Scientist: The target is the outer membrane lipoprotein Blc from Paraburkholderia: MELDQYLGRWYELARYDNRFERGCEGVTAEYSRRDDGYIGVKNTCRVGSPDGAARESLGRAKVVPDSGGAKLKVSFWGPFFVGDYWVLDHADDYSWSIVGEPSGRFLWILTRVARPSDSLTETLYKRVAALGYDTSLLRRTAQPG

The starting design is an 86-residue minibinder: SVTEEERWRLANRLMKLEYYMRDILSPETKRKLDRLIDQLEGDVPFEPVYEELKNVLEELIARYKGTESEEFARMVLEFAEEIRNQ

Co-folded model of the target and the binder:
């Protein structure tokens, strides 16, 4: 996994619902290089609808050594790098990503475009199922048109 | 007064603390934290929520003294005090 190609904005296509994102639509994650060597993380939630009020959460991440660049540790707030971020699968051109963590209770499907085609969406659901995840637990995230 | 955004930020920090401590919190403490998070996201007056939140966090600070759990709980309490006292 090439980290520099992974940076930039991602739209959330679908998620396993979780308390951190309750009521969130229009969800995006933006990753950047920081001057201190960490990966900057900006998660944005639109409350109630894809054009709702924005709520932003800032964090930092670092690459786990010897993971092929596919595992990150995330600091949700402060100096505590305890969140696991595992890129389980991604497109060769980095147009989509499937992200999870060790417990299997969190899962995300991310795309570079806000509203990918139905064909791509179906393909991504099949890939999630092939990874061993229950796709009936996936919740679609509304995105702006 | 404490704004809806400030309540959300405090609730979000409590959720992060609960996640951080997930393997060591008693079921009773998890239930208290979950209720406080719900109250912060809702319309419950801030002051009684703050008083219970302070009690829970002070218990965690004392119980886990000398650990990162104490540090995290203390940071959350300090944030709660900052937004209360503005």
């Amino acid at each position: 996994m090439e980290l520099d190609q992974y940076l930039g904005r991602w739209y959330e296509l679908a998620r396993y619902d979780n308390r951190f994102e309750r009521g969130c639509e229009g969800v995006t994650a933006e990753y950047s290089r920081r001057d201190d060597g960490y990966i900057g993380v900006k998660n944005t939630c639109r409350v109630g609808s894809p054009d709702g009020a924005a709520r932003e959460s800032l964090g930092r991440a670092k690459v786990v050594p010897d993971s092929g660049g596919a595992k990150l540790k995330v600091s949700f707030w402060g100096p505590f790098f305890v969140g696991d971020y595992w890129v389980l699968d991604h497109a060769d051109d980095y147009s989509w990503s499937i992200v999870g963590e060790p417990s299997g209770r969190f899962l995300w499907i991310l795309t570079r475009v806000a509203r990918p085609s139905d064909s791509l969406t179906e393909t991504l659901y099949k890939r999630v199922a092939a990874l061993g995840y229950d796709t009936s637990l996936l919740r679609r995230t509304a995105q702006p048109g | 007064s404490v704004t809806e955004e400030e309540r959300w930020r405090l609730a979000n920090r409590l959720m992060k603390l609960e996640y951080y401590m997930r393997d060591i919190l008693s079921p009773e403490t998890k239930r208290k934290l979950d209720r406080l998070i719900d109250q912060l996201e809702g319309d419950v007056p801030f002051e009684p929520v703050y008083e219970e939140l302070k009690n829970v966090l002070e218990e965690l600070i004392a119980r886990y003294k000398g650990t990162e759990s104490e540090e995290f709980a203390r940071m959350v309490l300090e944030f709660a005090e900052e937004i209360r006292n503005q």

Where do they meet?

Colleague: Mostly at target loops carrying the aromatic Phe20, Phe76, Trp77, Phe80 and Phe106 and the basic Arg19, Arg22 and Arg105, with Arg55 on a strand. The binder faces them with helices 1, 2 and 4. All structures and binding outcomes here are computed predictions, not laboratory measurements.

Scientist: The binder's Phe72, in helix 4, rests against target Trp77 and Phe80. Is Phe72Ala a neutral change for predicted binding?

Colleague: Yes, about neutral, so the starting design stays. Ala72 touches only Phe80. Target Trp77 also loses the binder's Arg13 but gains its Lys16, so neighbouring residues may compensate for the missing ring.

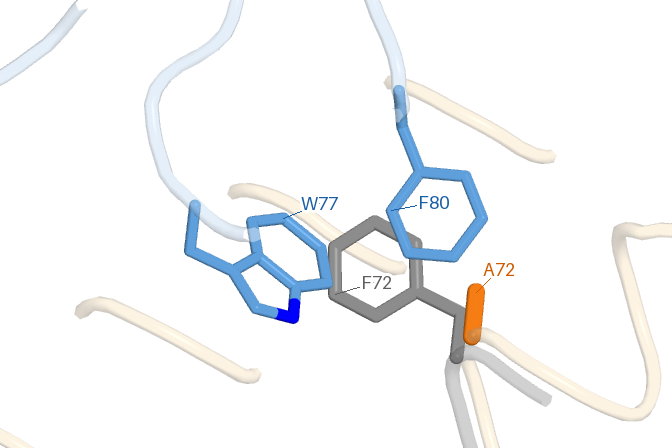
Phe72Ala beside target Trp77 and Phe80, with the old side chain gray, the new one orange and target residues blue. Here and below, any dashes link polar atoms that lie close in one sampled model; the description keeps to bonds found in a majority of the models.

Scientist: In binder helix 1, Met15 contacts target Arg19 and Phe20, and Tyr19 contacts target Phe76 and Phe106. Does the Met15Leu/Tyr19Glu variant lose predicted affinity?

Colleague: No, it gains predicted affinity and becomes the best design so far. Leu15 keeps the methionine's partners. Glu19 gives up Phe76, stays against Phe106 and forms a salt bridge with target Arg105. That charge pairing is a plausible reason, though the two substitutions cannot be credited separately.

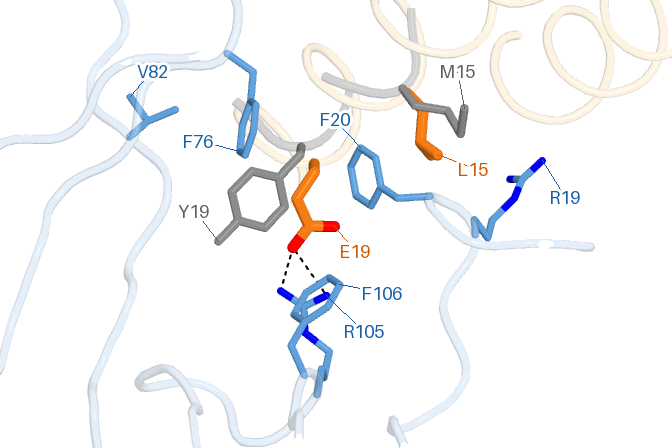
Met15Leu/Tyr19Glu with target Arg19, Phe20, Phe76, Val82, Arg105 and Phe106.

Scientist: Glu19Gln/Phe72Tyr changes that glutamate and the binder ring lying on Trp77 and Phe80. Does it retain, exceed or fall short of the modelled binding of the best design so far?

Colleague: It falls far short. Gln19 loses Arg105 and Phe106 and touches target Phe20 instead, while Tyr72 keeps both aromatic partners. I suspect the lost salt bridge, but the added hydroxyl could also be costly in a hydrophobic patch.

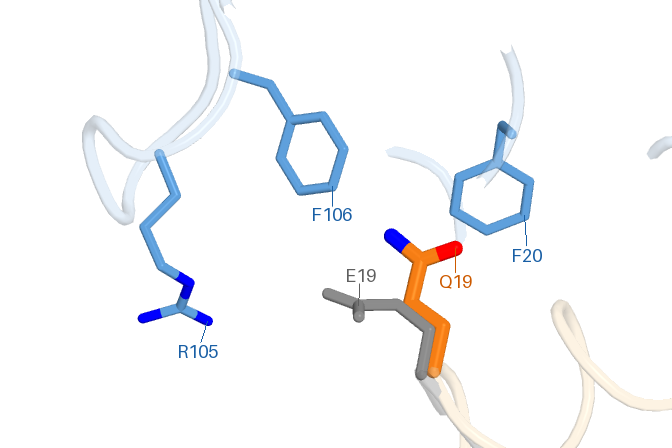
Glu19Gln with target Phe20, Arg105 and Phe106.

Scientist: The binder's Glu5 grazes target Arg55, and its Asp38, in helix 2, pairs with target Arg19 and Arg22. Does Glu5Arg/Asp38Gln improve or worsen predicted binding?

Colleague: It worsens it greatly. Neither new residue holds a steady contact, although the binder's Glu18 picks up Arg19. Both substitutions make the binder less negative near target arginines, so either or both could be responsible.

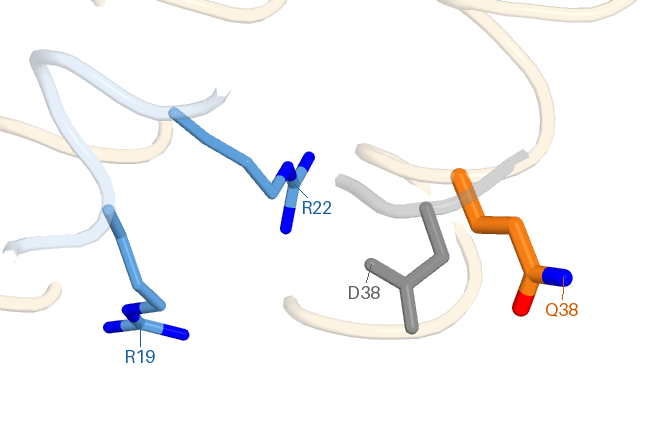
Asp38Gln with target Arg19 and Arg22.

Scientist: The binder's Asp34 also forms a salt bridge with target Arg19, and its Phe79 brushes Trp77. What is the expected impact of Asp34Glu/Phe79Tyr on binding strength?

Colleague: Predicted strength is essentially unaffected, and the pair is not kept. Glu34 has no lasting target contact, and Tyr79 still only brushes Trp77. The lost bridge may be dispensable because Asp38 also serves Arg19.

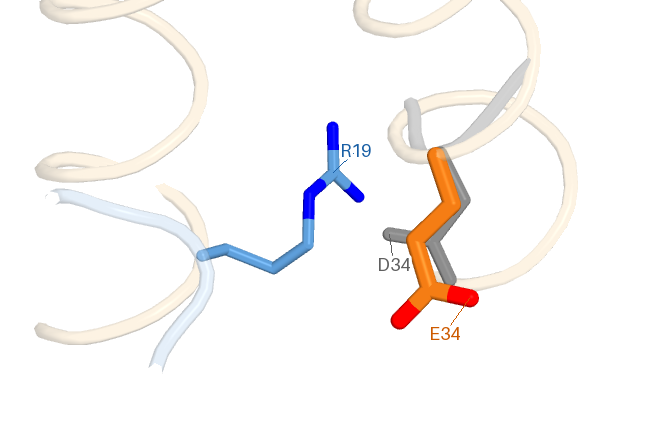
Asp34Glu with target Arg19.

Scientist: Glu4, early in binder helix 1, makes a salt bridge with target Arg55. Is Glu4Asp neutral in the predictions?

Colleague: Yes, and it is not carried forward. The shorter aspartate hardly reaches Arg55, which suggests this bridge contributes little.

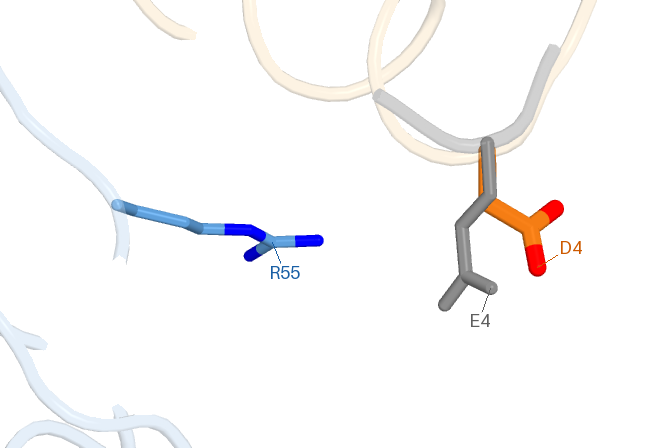
Glu4Asp with target Arg55.

Scientist: Back to the binder's Glu19, which meets target Arg105 and Phe106. Is the Glu19Arg variant expected to lose affinity?

Colleague: Yes, predicted affinity drops. Arg19 on the binder keeps Phe106 and finds a different salt bridge, with target Glu101. That apparently does not make up for replacing Arg105's acidic partner with another positive charge.

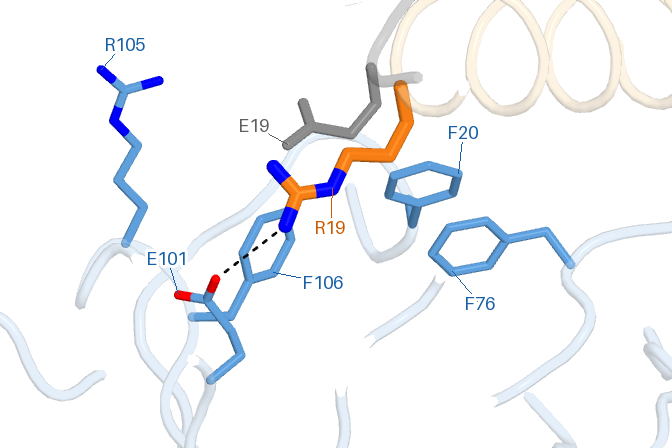
Glu19Arg with target Phe20, Phe76, Glu101, Arg105 and Phe106.

Scientist: The binder's own Arg22, in a loop, lies against target Arg105 despite their like charges. Does Arg22Asp retain, exceed or fall short of the predicted binding of the best design so far?

Colleague: It falls short. Asp22 makes no stable target contact, so reversing the charge yields no salt bridge. Arginines can stack their flat ends together, and such packing may outweigh the repulsion here.

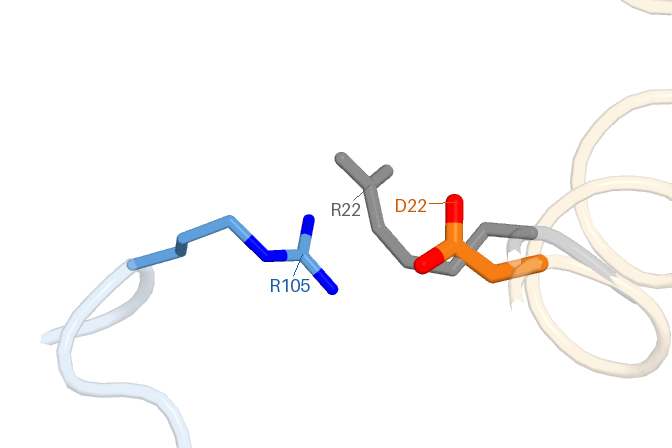
The binder's Arg22Asp with target Arg105.

Scientist: Asn12, in binder helix 1, only just reaches target Phe20. Can you tell me whether Asn12Gln improves or worsens modelled binding?

Colleague: It improves it greatly, making this the best design so far. Gln12 hydrogen bonds to the backbone of Phe20, and the binder's Glu41 gains a salt bridge with target Arg19. One extra methylene probably lets the amide reach the loop, which may settle the neighbouring contacts too.

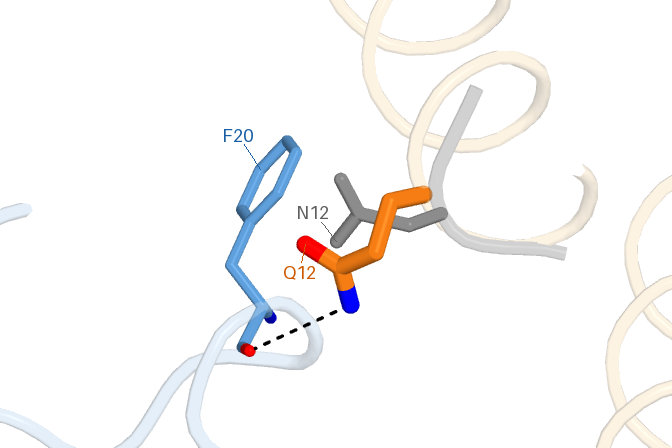
Asn12Gln with target Phe20.

Scientist: Glu68, in binder helix 4, skims target Phe80. How does Glu68Asp affect predicted binding strength?

Colleague: It is about the same, so Glu68 stays. Asp68 is just as marginal a neighbour of Phe80, and the length of the acid seems unimportant.

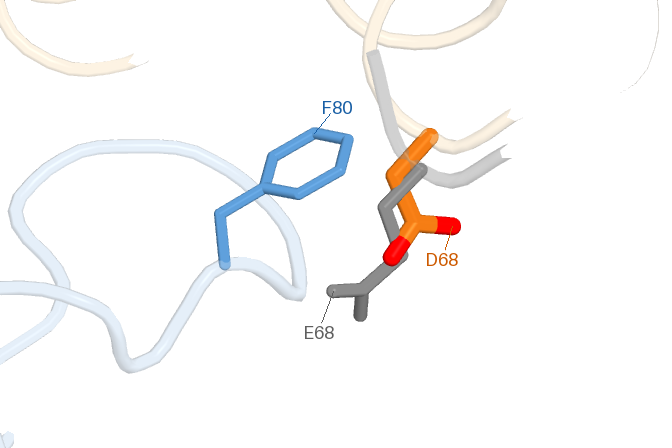
Glu68Asp with target Phe80.

Scientist: The binder's Trp8 lies on target Arg55, and its Met75 contacts target Trp77, Pro79 and Phe80. Is Trp8Ser/Met75Leu neutral for predicted binding?

Colleague: No, it is strongly detrimental. Ser8 hydrogen bonds to Arg55 in place of the ring packing, and Leu75 loses Pro79. The binder's Arg9 also loses its hydrogen bond to the backbone of target Glu56, Glu41 leaves Arg19, and Phe79 leaves Trp77. The interface seems to loosen widely, but this variant cannot show which substitution causes it.

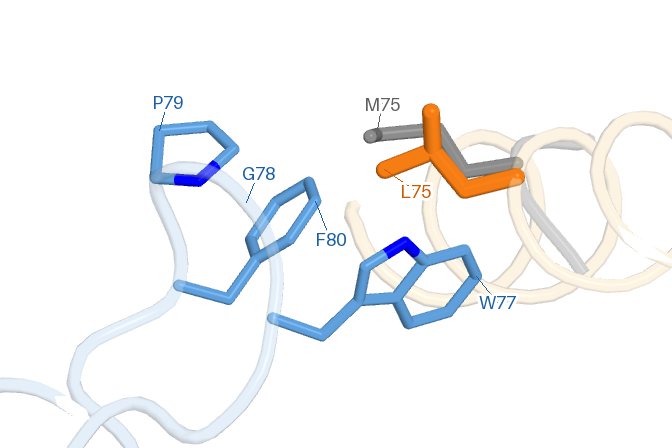
Met75Leu with target Trp77, Gly78, Pro79 and Phe80.

Scientist: Trp8Asp changes only the binder residue lying on Arg55. Does that variant lose affinity in the predictions?

Colleague: Yes, a great deal. Asp8 stays against Arg55 and even forms a salt bridge, yet the hydrogen bond from Arg9 to Glu56 disappears again. A broad aromatic face, which can stack on an arginine, seems to suit this spot better than a small opposite charge.

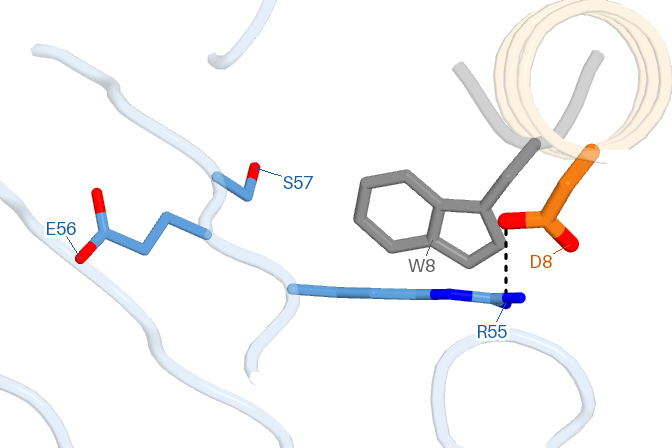
Trp8Asp with target Arg55, Glu56 and Ser57.

Scientist: Lys16, in binder helix 1, sits against target Phe20 and Phe76. Does Lys16Leu retain, exceed or fall short of the computed binding of the best design so far?

Colleague: It exceeds it and takes its place. Leu16 contacts Phe20 but not Phe76, and the binder's Glu19 gains target Val82. Leucine probably suits these aromatic surroundings because it has no charge that must be stripped of water.

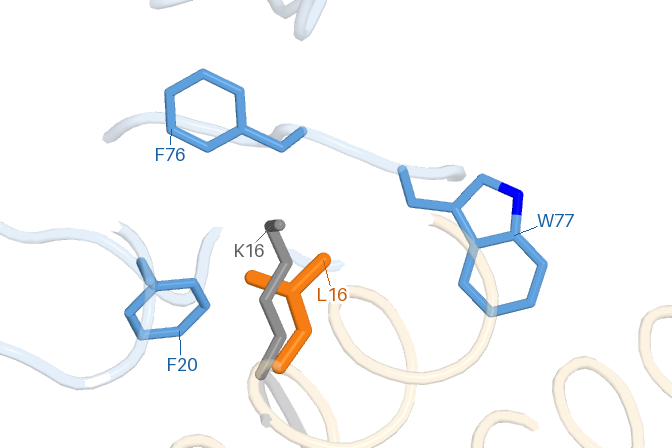
Lys16Leu with target Phe20, Phe76 and Trp77.

Scientist: With Leu16 in place, the binder's Glu68 still skims target Phe80. Does Glu68Asp improve or worsen predicted binding now?

Colleague: Neither; it looks neutral again and is not kept. Asp68 has the same faint contact, as one might expect at the rim of the interface.

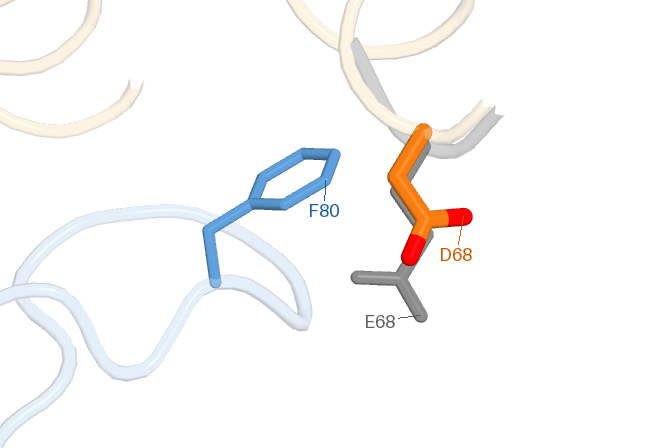
Glu68Asp with target Phe80, in the design carrying Leu16.

Scientist: The binder's Glu5 now has no steady target contact, and its Tyr20 rests on target Val82. What is the predicted impact of Glu5Gln/Tyr20Phe?

Colleague: Predicted binding strength hardly moves, so the pair is dropped. Gln5 grazes Arg55, Phe20 on the binder touches both Phe80 and Val82, and Glu4 bridges to Arg55. The extra contacts bring no evident gain, and neither the charge at position 5 nor the tyrosine hydroxyl looks essential.

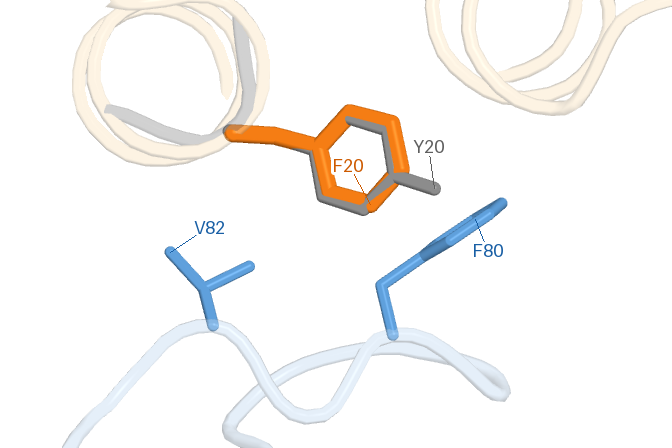
Tyr20Phe with target Phe80 and Val82.

Scientist: Val76, in binder helix 4, contacts target Trp77. Is Val76Leu neutral as far as modelled binding goes?

Colleague: Yes, so valine stays. Leu76 meets the same ring, and either aliphatic side chain appears to cover it adequately.

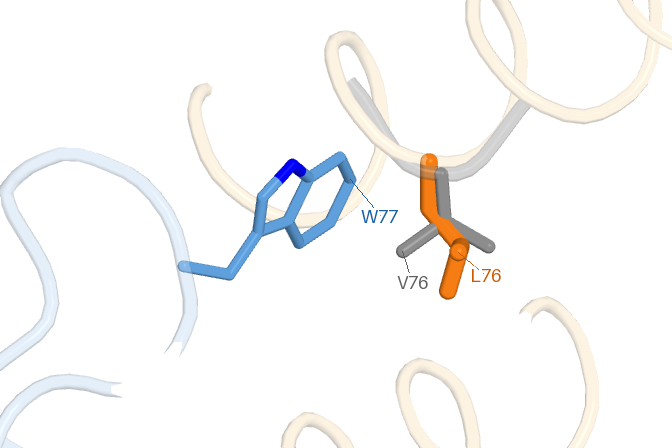
Val76Leu with target Trp77.

Scientist: Consider the binder's Trp8 on target Arg55 again. Does the Trp8Phe variant lose predicted affinity?

Colleague: Yes, though the predicted drop is smaller than with aspartate. Phe8 still lies on Arg55, but Gln12 loses both its hydrogen bond and its packing with target Phe20, and Phe79 leaves Trp77. Tryptophan's larger ring may help seat helix 1 so that those other contacts can form.

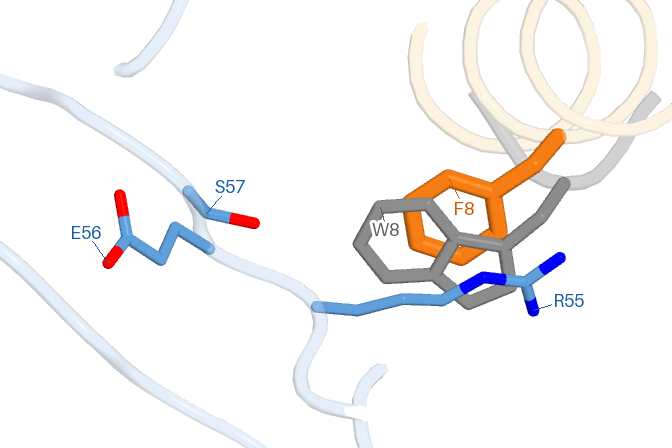
Trp8Phe with target Arg55, Glu56 and Ser57.

Scientist: Which design is best overall?

Colleague: The one carrying Asn12Gln/Met15Leu/Lys16Leu/Tyr19Glu, all in helix 1. It is predicted to bind far better than the start, with a confidently modelled interface.

Its sequence is: SVTEEERWRLAQRLLLLEEYMRDILSPETKRKLDRLIDQLEGDVPFEPVYEELKNVLEELIARYKGTESEEFARMVLEFAEEIRNQ

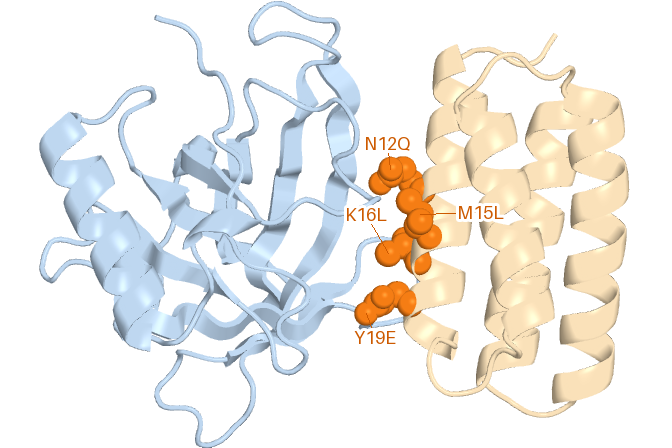
The whole final complex, with the target pale blue, the binder pale orange and side chains that differ from the start as orange spheres.

Scientist: So what does this target want from a binder?

Colleague: Along binder helix 1, the predictions favor tryptophan at position 8 against target Arg55, glutamine at 12 to reach the backbone of target Phe20, and leucine at 16 against that residue's ring. They also favor glutamate at 19 beside target Arg105 and Phe106, though it arrived together with Leu15, and a long arginine at 22 lying against Arg105.

In helix 2, the favored design offers Asp34, Asp38 and Glu41 to the target's Arg19 and Arg22 region, with Asp34 apparently replaceable. Helix 4 covers target Trp77 and Phe80 with hydrophobic side chains and tolerates alanine at 72 or leucine at 76. Rim positions 4 and 68 accept either acid.

The predictions argue against shrinking Trp8, putting lysine at 16, or reversing the charge at 19 or 22. Neutralizing Glu19 or Asp38 and replacing Met75 also look risky, though those losses come from paired substitutions. A new salt bridge is not enough by itself: Asp8 and the binder's Arg19 each make one, and both are predicted to weaken binding.